Side-chain swaps in a minibinder against a bacterial nuclear transport factor 2 family protein

The starting design was a helical minibinder of 81 residues: MSKENEKKFEELMKQLSELANDENPTYEEIAKLAKEFAEVVAKSGKIDVLLEFLEKTKNKKFAEMFKTTFEYYRELMFMSF

Its target was a bacterial protein of the nuclear transport factor 2 family: MADFTFAGGVATIHNEELFATWETRRDYYEALTAAEDPVAAAHKRLLMDFEIALSAVVRAGRIHEDIDEVLERFIGDVYIQHDPNVGDGREALAASFREVPAPDSPPIPVNFVVEGDLVSMLLQRRLPDPRIPGATYDMFMPVLFRVRDGKFVEHWDSREKM

This is the structural model for those sequences.
């Protein structure tokens, strides 16, 4: 069985090891970031590259040391934040990463969609079941970005105010 | 850790002790307290105090359920951006 299938624009993960290895899988990268329109493909690649860079920092346990460098590469000088728990700009975003514990179950992107300068991704997380000790379930998280001049300049998600 | 966060952690520990002695705690009571702990622990770093309490608690079914629910809410605090 293949490690994943890509059908209808969404990856289905068959091999659990992909949750730990997706960041370096060229076949996964190419499947998720393909588009007929080269501008759309470039937007998908930008967001995939951002998620790879973030995941590397998280897995290495280096958020405090390296998050600013990652955000400088991908986040614009203007960054309008619509998450109710995070302020505008790179500094607020970096602070939000530093203020939360590193996840045991970091997300994997399974879909990218582009409309004009907007790119969304669907993230999958395998989380502990809150009601059944030892069990897990799959949580899917949509996020949306606006791209300008090769950087992200605006972000939306579905977070409730904490 | 701020004084405000430390006071909140102490309040939550008192509530946890009371809930651990409850003969029939509801999932809703467990979930509410577990969520508050996840938020406070993220800012305080006192997770070891919480985990030690749960290891010492005689009601092992309660301790297991509370830890499971706490871990769930702790994971929910991380978001990709």
């Amino acid at each position: 069985m293949a490690d994943f299938t890509f059908a209808g624009g969404v990856a289905t993960i068959h091999n659990e090891e992909l949750f730990a290895t997706w960041e370096t899988r060229r076949d996964y990268y190419e499947a998720l970031t393909a588009a007929e329109d080269p501008v759309a493909a470039a937007h998908k690649r930008l967001l995939m590259d951002f998620e790879i860079a973030l995941s590397a920092v998280v897995r290495a346990g280096r958020i405090h040391e390296d998050i600013d460098e990652v955000l400088e590469r991908f986040i614009g000088d203007v960054y309008i934040q619509h998450d109710p728990n995070v302020g505008d700009g790179r500094e607020a975003l970096a602070a939000s990463f530093r203020e939360v514990p590193a996840p045991d179950s970091p997300p994997i992107p399974v879909n990218f969609v582009v409309e004009g300068d907007l790119v969304s991704m669907l993230l999958q997380r395998r989380l502990p079941d809150p009601r059944i000790p030892g069990a897990t379930y799959d949580m899917f998280m949509p996020v949306l970005f606006r791209v300008r001049d090769g950087k992200f300049v605006e972000h939306w998600d579905s977070r409730e105010k904490m | 850790m701020s004084k405000e966060n430390e006071k909140k952690f102490e309040e939550l520990m008192k509530q946890l002790s009371e809930l651990a002695n409850d003969e029939n705690p509801t999932y809703e009571e467990i979930a509410k307290l577990a969520k508050e702990f996840a938020e406070v622990v993220a800012k305080s770093g006192k997770i070891d105090v919480l985990l030690e309490f749960l290891e010492k608690t005689k009601n092992k079914k309660f301790a297991e359920m509370f830890k499971t629910t706490f871990e769930y809410y702790r994971e929910l605090m991380f978001m990709s951006f």

All structures and outcomes described here were computed predictions, and none was measured in an experiment.

The binder sat on the target mainly through its fourth helix and its tail. Binder residues Tyr27, Glu64, Met65, Thr68, Thr69 and Tyr72 met a target loop spanning Pro130 to Pro133. Further along, binder Glu75 formed a salt bridge with target Arg125, while Phe78 and Phe81 in the tail reached the target's hydrophobic Leu54, Val58 and Phe97. Each mutant was made from the best design so far and compared with it.

1. Leu76Tyr replaced a leucine in the fourth helix that rested on target Met139. The modelled interface deteriorated, and the starting design was retained. Tyrosine still touched Met139, but other binder residues lost contacts, including those with target Pro101 and Leu127. The larger ring may have nudged the helix without finding new partners of its own.

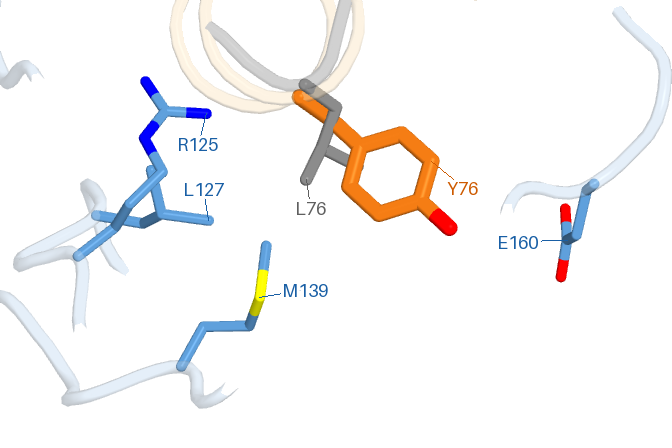
Leu76Tyr near target Arg125, Leu127, Met139 and Glu160, with the old side chain in gray, the new one in orange and target residues in blue. Dashes in these pictures mark polar contacts in a single prediction; the discussion ignores those that don't recur across predictions.

2. Glu64Ala shortened a fourth-helix glutamate that lay against target Pro133. The modelled interface improved, and the swap was carried forward. Alanine still reached the proline, binder Tyr27 and Thr68 gained hydrogen bonds to the target backbone at Pro130 and Asp129 respectively, and binder Glu71 met target Pro128. A small, helix-favoring side chain probably let the loop settle more comfortably.

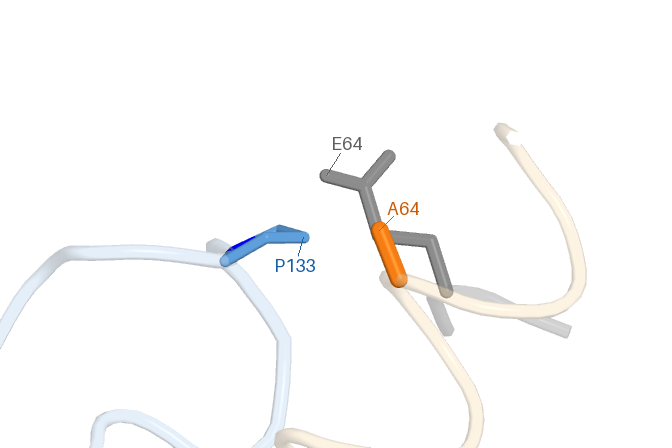
Glu64Ala beside target Pro133.

3. Leu76Tyr was tried with Ala64 in place, again replacing the leucine on target Met139. The modelled interface deteriorated sharply, so leucine stayed. Tyrosine kept that contact and its backbone formed a hydrogen bond to target Arg159, while binder Glu75 lost touch with target Leu127. These small changes did not explain the size of the decline.

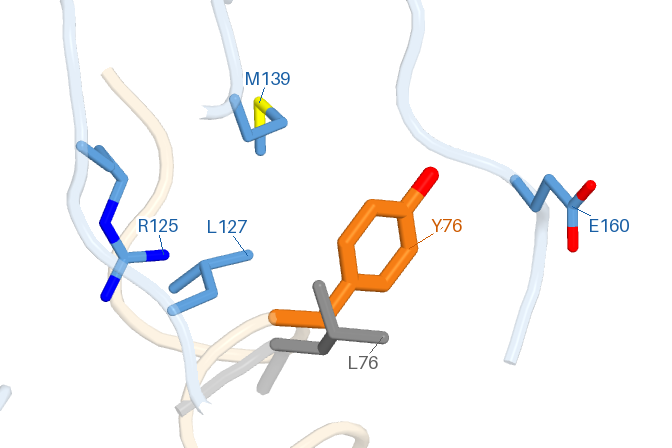
Leu76Tyr with target Arg125, Leu127, Met139 and Glu160.

4. Glu71Leu put a hydrophobic side chain where a fourth-helix glutamate touched target Pro128. The modelled interface deteriorated severely, and the mutant was set aside. It could not be placed reliably on the target, so no contacts could be read. Leucine beside proline is chemically plausible, but the glutamate's charge or polarity may have mattered more.

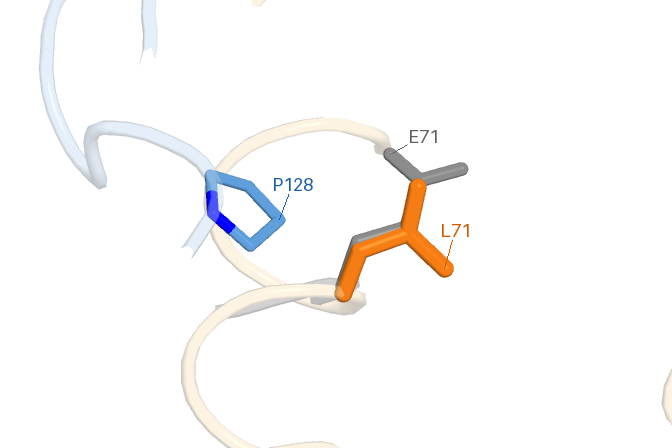
Glu71Leu beside target Pro128, laid onto the earlier design's pose.

5. Thr68Ala removed the hydroxyl from a fourth-helix residue that hydrogen-bonded to the backbone of target Asp129 and touched Pro133. A large deterioration of the modelled interface followed, and threonine was kept. Alanine lay against target Pro128 and Pro130 without the bond, and binder Tyr27 lost its hold on Pro130. The hydroxyl likely helped align the helix with the loop.

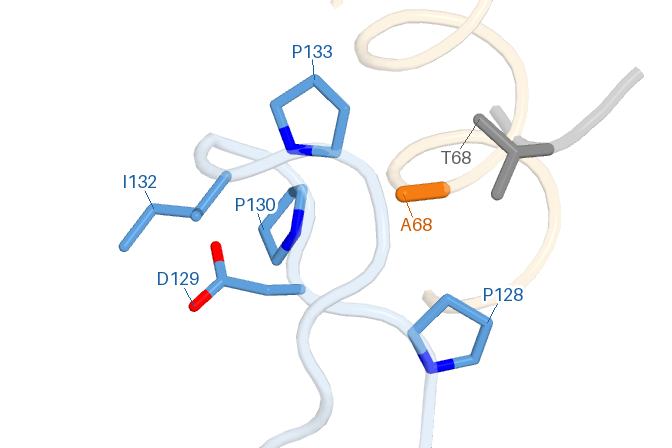
Thr68Ala among target Pro128, Asp129, Pro130, Ile132 and Pro133.

6. Glu71Ile exchanged the glutamate on target Pro128 for a beta-branched hydrophobic residue. The modelled interface deteriorated greatly, and the swap was dropped. No dependable arrangement of the complex emerged. Since leucine, which suits helices well, had behaved likewise, loss of the polar, charged group seemed a likelier cause than branching.

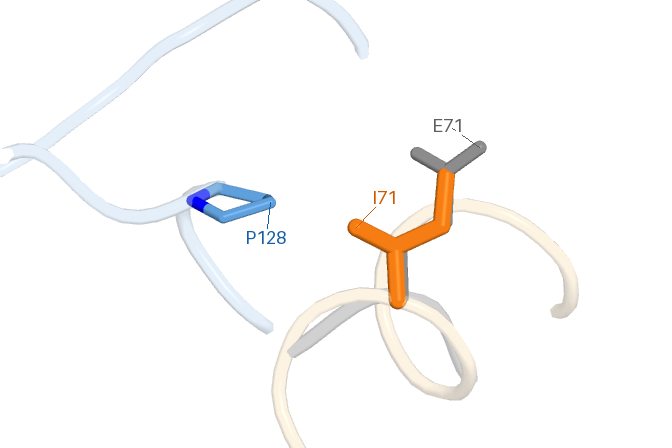
Glu71Ile beside target Pro128, superimposed on the earlier design's pose.

7. Tyr72His placed a smaller ring in the fourth helix, where tyrosine lay against target Pro130 and Tyr137. This improved the modelled interface, and His72 joined Ala64 in the best design so far. Histidine preserved both contacts and made hydrogen bonds to target Tyr137 and the backbone of Pro128. Its compact ring, with two nitrogens, apparently suited a site offering both packing and polar partners.

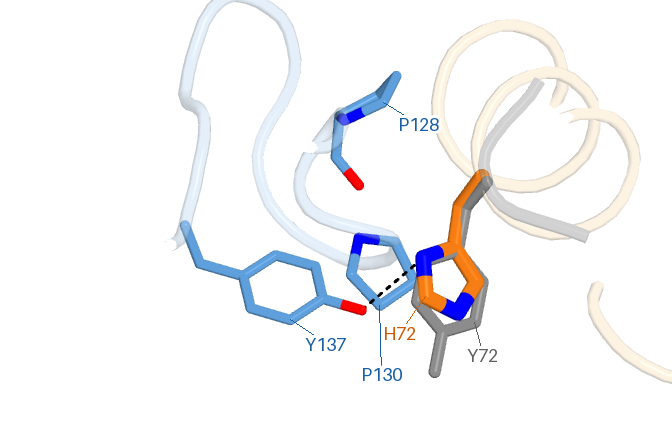
Tyr72His with target Pro128, Pro130 and Tyr137.

8. Leu50Gln/Leu76Tyr/Met79Thr changed a third-helix leucine with no lasting target contact, the leucine on target Met139, and a tail methionine on target Arg159. Together they made the modelled interface deteriorate steeply, and none was kept. Binder Gln50 stayed out of contact, Tyr76 touched target Met139 and bonded through its backbone to Arg159, and binder Thr79 only grazed target Asp83 and Phe97. The decline could not be assigned to one swap, although Leu76Tyr had already been unfavorable alone.

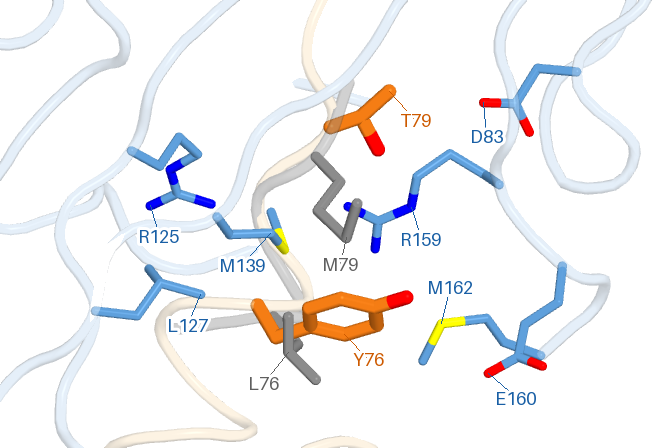
Leu76Tyr and Met79Thr amid target residues including Asp83, Met139 and Arg159.

9. Lys43Ser/Leu76Thr/Met77Tyr altered a second-helix lysine without a steady partner, the leucine on target Met139, and the adjacent methionine, which brushed target Val100 and Arg159. The modelled interface deteriorated markedly, and the mutant was discarded. Binder Ser43 skimmed target Pro101 and binder Tyr77 met target Met162, but the new threonine made no sustained contact. Losing the packing on Met139 was a plausible cost, though the three effects could not be separated.

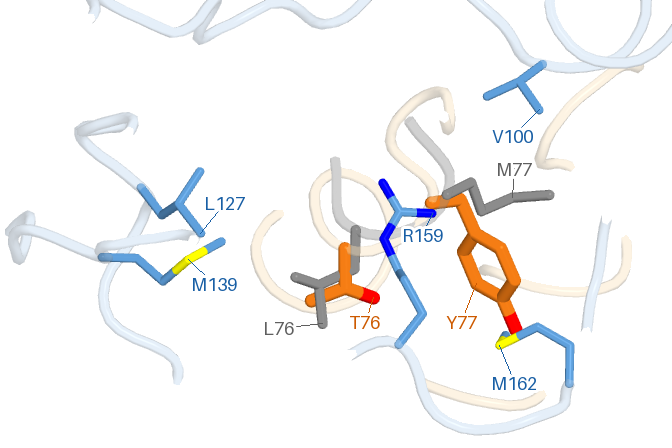
Met77Tyr and Leu76Thr with target Val100, Leu127, Met139, Arg159 and Met162.

10. Thr69His replaced a fourth-helix threonine that hydrogen-bonded to the backbone of target Pro130. The modelled interface deteriorated, leaving threonine in place. Histidine touched the proline without bonding to it, and binder His72 lost its bond to the backbone of target Pro128. A short hydroxyl side chain probably matched the spacing here better than a ring.

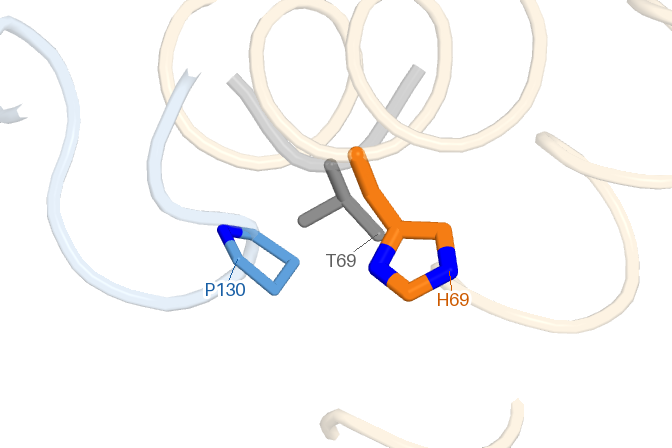
Thr69His beside target Pro130.

11. Lys43Ser/His72Asp/Leu76Met changed the noncontacting lysine, the histidine bonded to target Pro128 and Tyr137, and the leucine on target Met139. The result was a severe deterioration of the modelled interface, and all three swaps were dropped. The binder's position was too uncertain to assign contacts. Aspartate lacks a ring and normally cannot donate a side-chain hydrogen bond, which made it a suspect, but it was not tested alone.

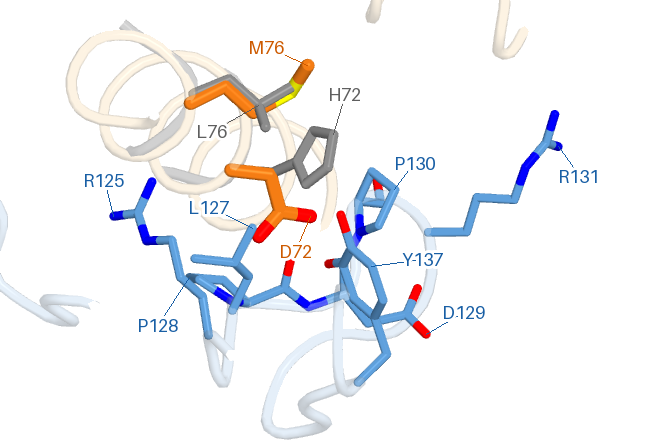
Leu76Met and His72Asp laid onto the earlier design's pose, near target residues including Arg125, Pro128, Pro130 and Tyr137.

12. Met79Thr, now by itself, shortened the tail residue that leaned on target Arg159. The modelled interface was essentially unchanged, and methionine was retained. Threonine made only glancing contact with target Ser96, Val100 and Arg159, suggesting that the long side chain contributed little.

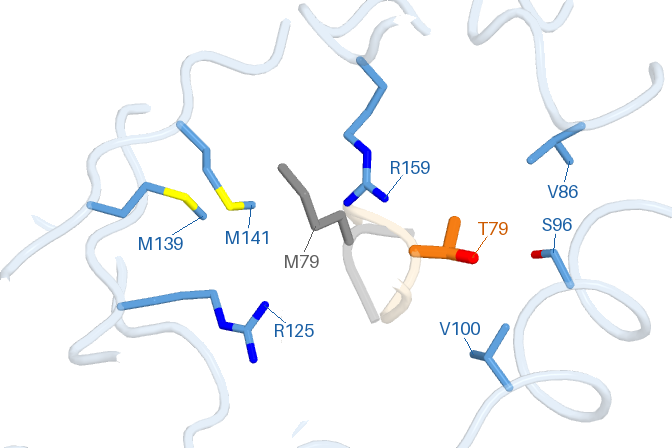
Met79Thr amid target residues including Ser96, Val100 and Arg159.

13. His72Ser removed the ring that touched target Pro130 and Tyr137 and hydrogen-bonded to Tyr137 and the Pro128 backbone. The modelled interface deteriorated sharply, so histidine remained. Serine kept the backbone bond and touched both prolines, but lost all contact with Tyr137; binder Phe81 also lost a bond to target His155. Histidine's advantage therefore seemed to lie in combining ring packing with hydrogen bonding.

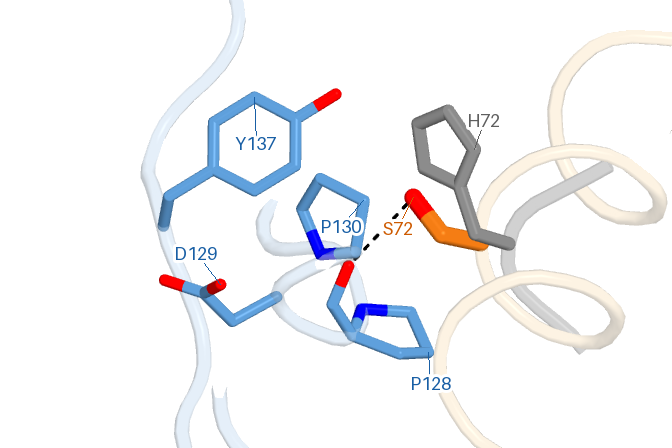
His72Ser with target Pro128, Asp129, Pro130 and Tyr137.

14. Glu75Tyr replaced the fourth-helix glutamate that paired with target Arg125 and bonded to the backbone of Asp104 and Ser105, despite lying near Asp104's negative charge. The modelled interface deteriorated, and glutamate was kept. Tyrosine hydrogen-bonded to target Asp104, touched Leu127 and Pro128, and preserved a backbone bond to Arg125. Relief of the charge repulsion apparently did not repay the loss of the salt bridge and the bonds to the target backbone.

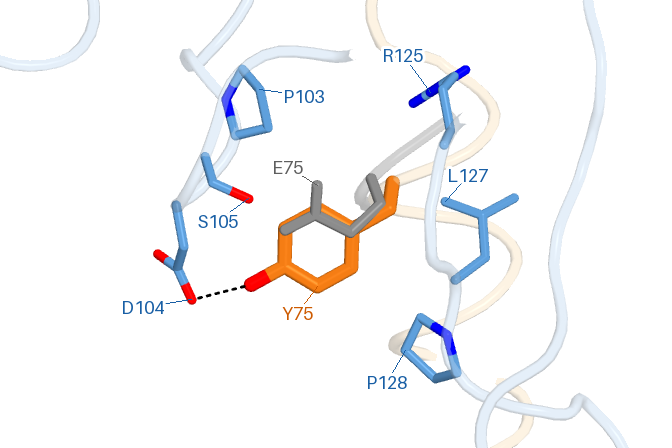
Glu75Tyr with target Pro103, Asp104, Ser105, Arg125, Leu127 and Pro128.

15. Glu39Val/Met65Leu/Leu76Tyr changed a second-helix glutamate with no steady contact, a fourth-helix methionine on target Arg131, and the leucine on target Met139. The modelled interface improved, and all three swaps were carried forward. Binder Val39 met target Met162, and binder Leu65 kept the Arg131 contact. The tyrosine now touched target Met139, Arg159, Glu160 and Met162 and bonded to the Glu160 backbone, while binder Lys35 gained a salt bridge to that glutamate. Removing the binder's negative charge at position 39 may have let the target's C-terminal segment gather around the tyrosine. Because Leu76Tyr had been unfavorable earlier, its surroundings seemed to matter, but no single swap could be credited.

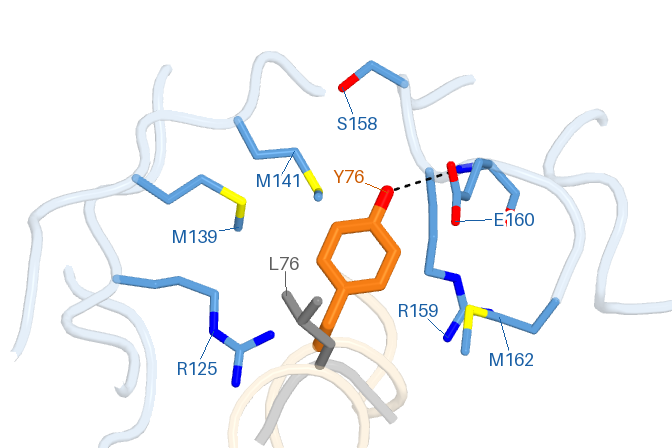
Leu76Tyr amid target residues including Met139, Arg159, Glu160 and Met162.

16. Tyr73Leu took away a fourth-helix ring that rested on target Met162. With leucine there, the modelled interface deteriorated, and the swap was not adopted. The new residue had no persistent contact, and binder Tyr76 touched target Leu127 while losing Arg159 and Glu160. Binder Tyr73 probably helped hold the target's C-terminal segment within reach of the other tyrosine.

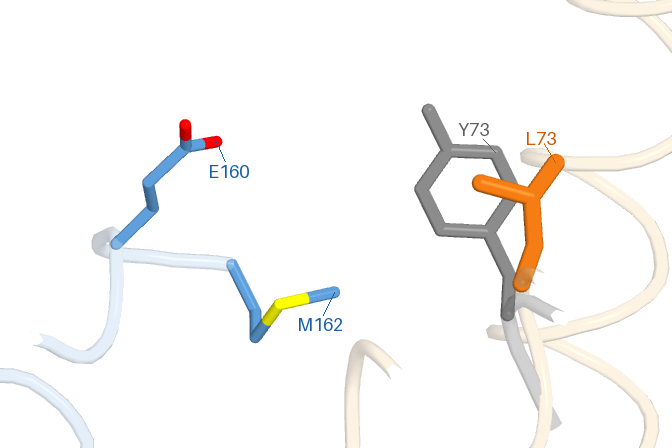
Tyr73Leu near target Glu160 and Met162.

17. Ser80Gly removed a tail side chain that touched target Met141 and hydrogen-bonded to Asp157. The modelled interface held about steady, and serine stayed. Glycine only brushed Met141 and made no such bond. That interaction seemed dispensable, perhaps because water could readily replace it.

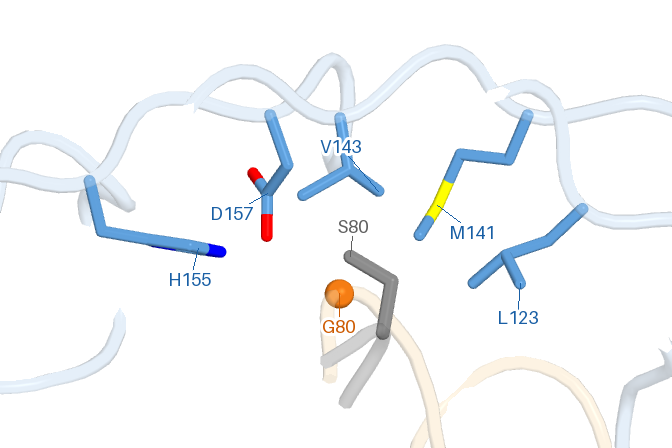
Ser80Gly with target Leu123, Met141, Val143, His155 and Asp157.

18. Thr68Tyr enlarged the threonine that bonded to the backbone of target Asp129 and touched Arg131 and Pro133. The modelled interface deteriorated greatly, and threonine was again retained. Tyrosine lay against target Pro133 and Gly134 without the bond. Together with the alanine mutant, this suggested that the position needed a hydroxyl held close to the helix.

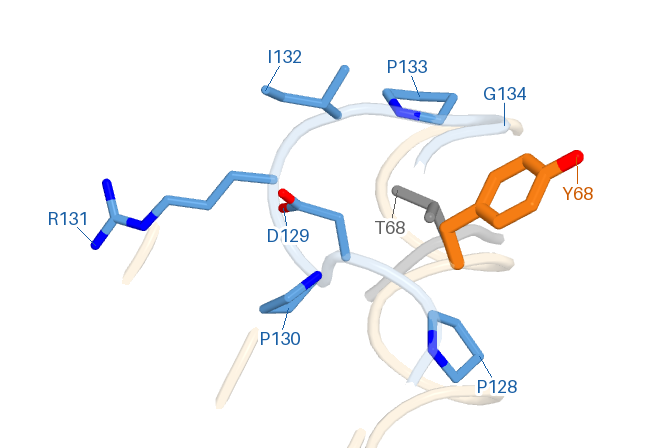
Thr68Tyr beside the target stretch from Pro128 to Gly134.

The best design overall carried Glu39Val/Glu64Ala/Met65Leu/Tyr72His/Leu76Tyr. Its modelled interface was greatly improved over the start and was predicted with confidence. Its sequence was: MSKENEKKFEELMKQLSELANDENPTYEEIAKLAKEFAVVVAKSGKIDVLLEFLEKTKNKKFAALFKTTFEHYREYMFMSF

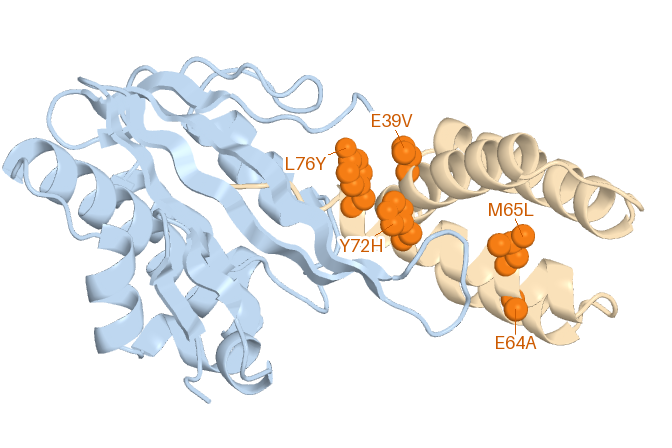
The whole final complex, with the target in pale blue, the binder in pale orange and the side chains that differ from the start as orange spheres.

Along the target's proline-rich stretch from Pro128 to Pro133, the predictions favored compact side chains and well-placed hydrogen bonds. On the binder, that meant a small alanine at 64, threonines at 68 and 69 to bond with the target backbone, and histidine at 72 to pack on and bond with target Tyr137. They also favored glutamate at 71, for reasons the contacts left unclear, and at 75, opposite target Arg125.

Around target Met139 and Met162, the predictions favored hydrophobic and aromatic packing from binder Val39, Tyr73 and Tyr76, with binder Lys35 pairing with target Glu160. Tyrosine at 76 was favored only when it came with Val39 and Leu65; otherwise designs with leucine fared better. Binder Phe78 and Phe81 covered the hydrophobic surface around target Phe97 but were never swapped, while binder positions 79 and 80 tolerated smaller residues. The changes to avoid, according to the predictions, were losing the short hydroxyl side chains at 68 and 69, placing aliphatic residues at 71, removing the rings at 72 and 73, and giving up the salt bridge at 75.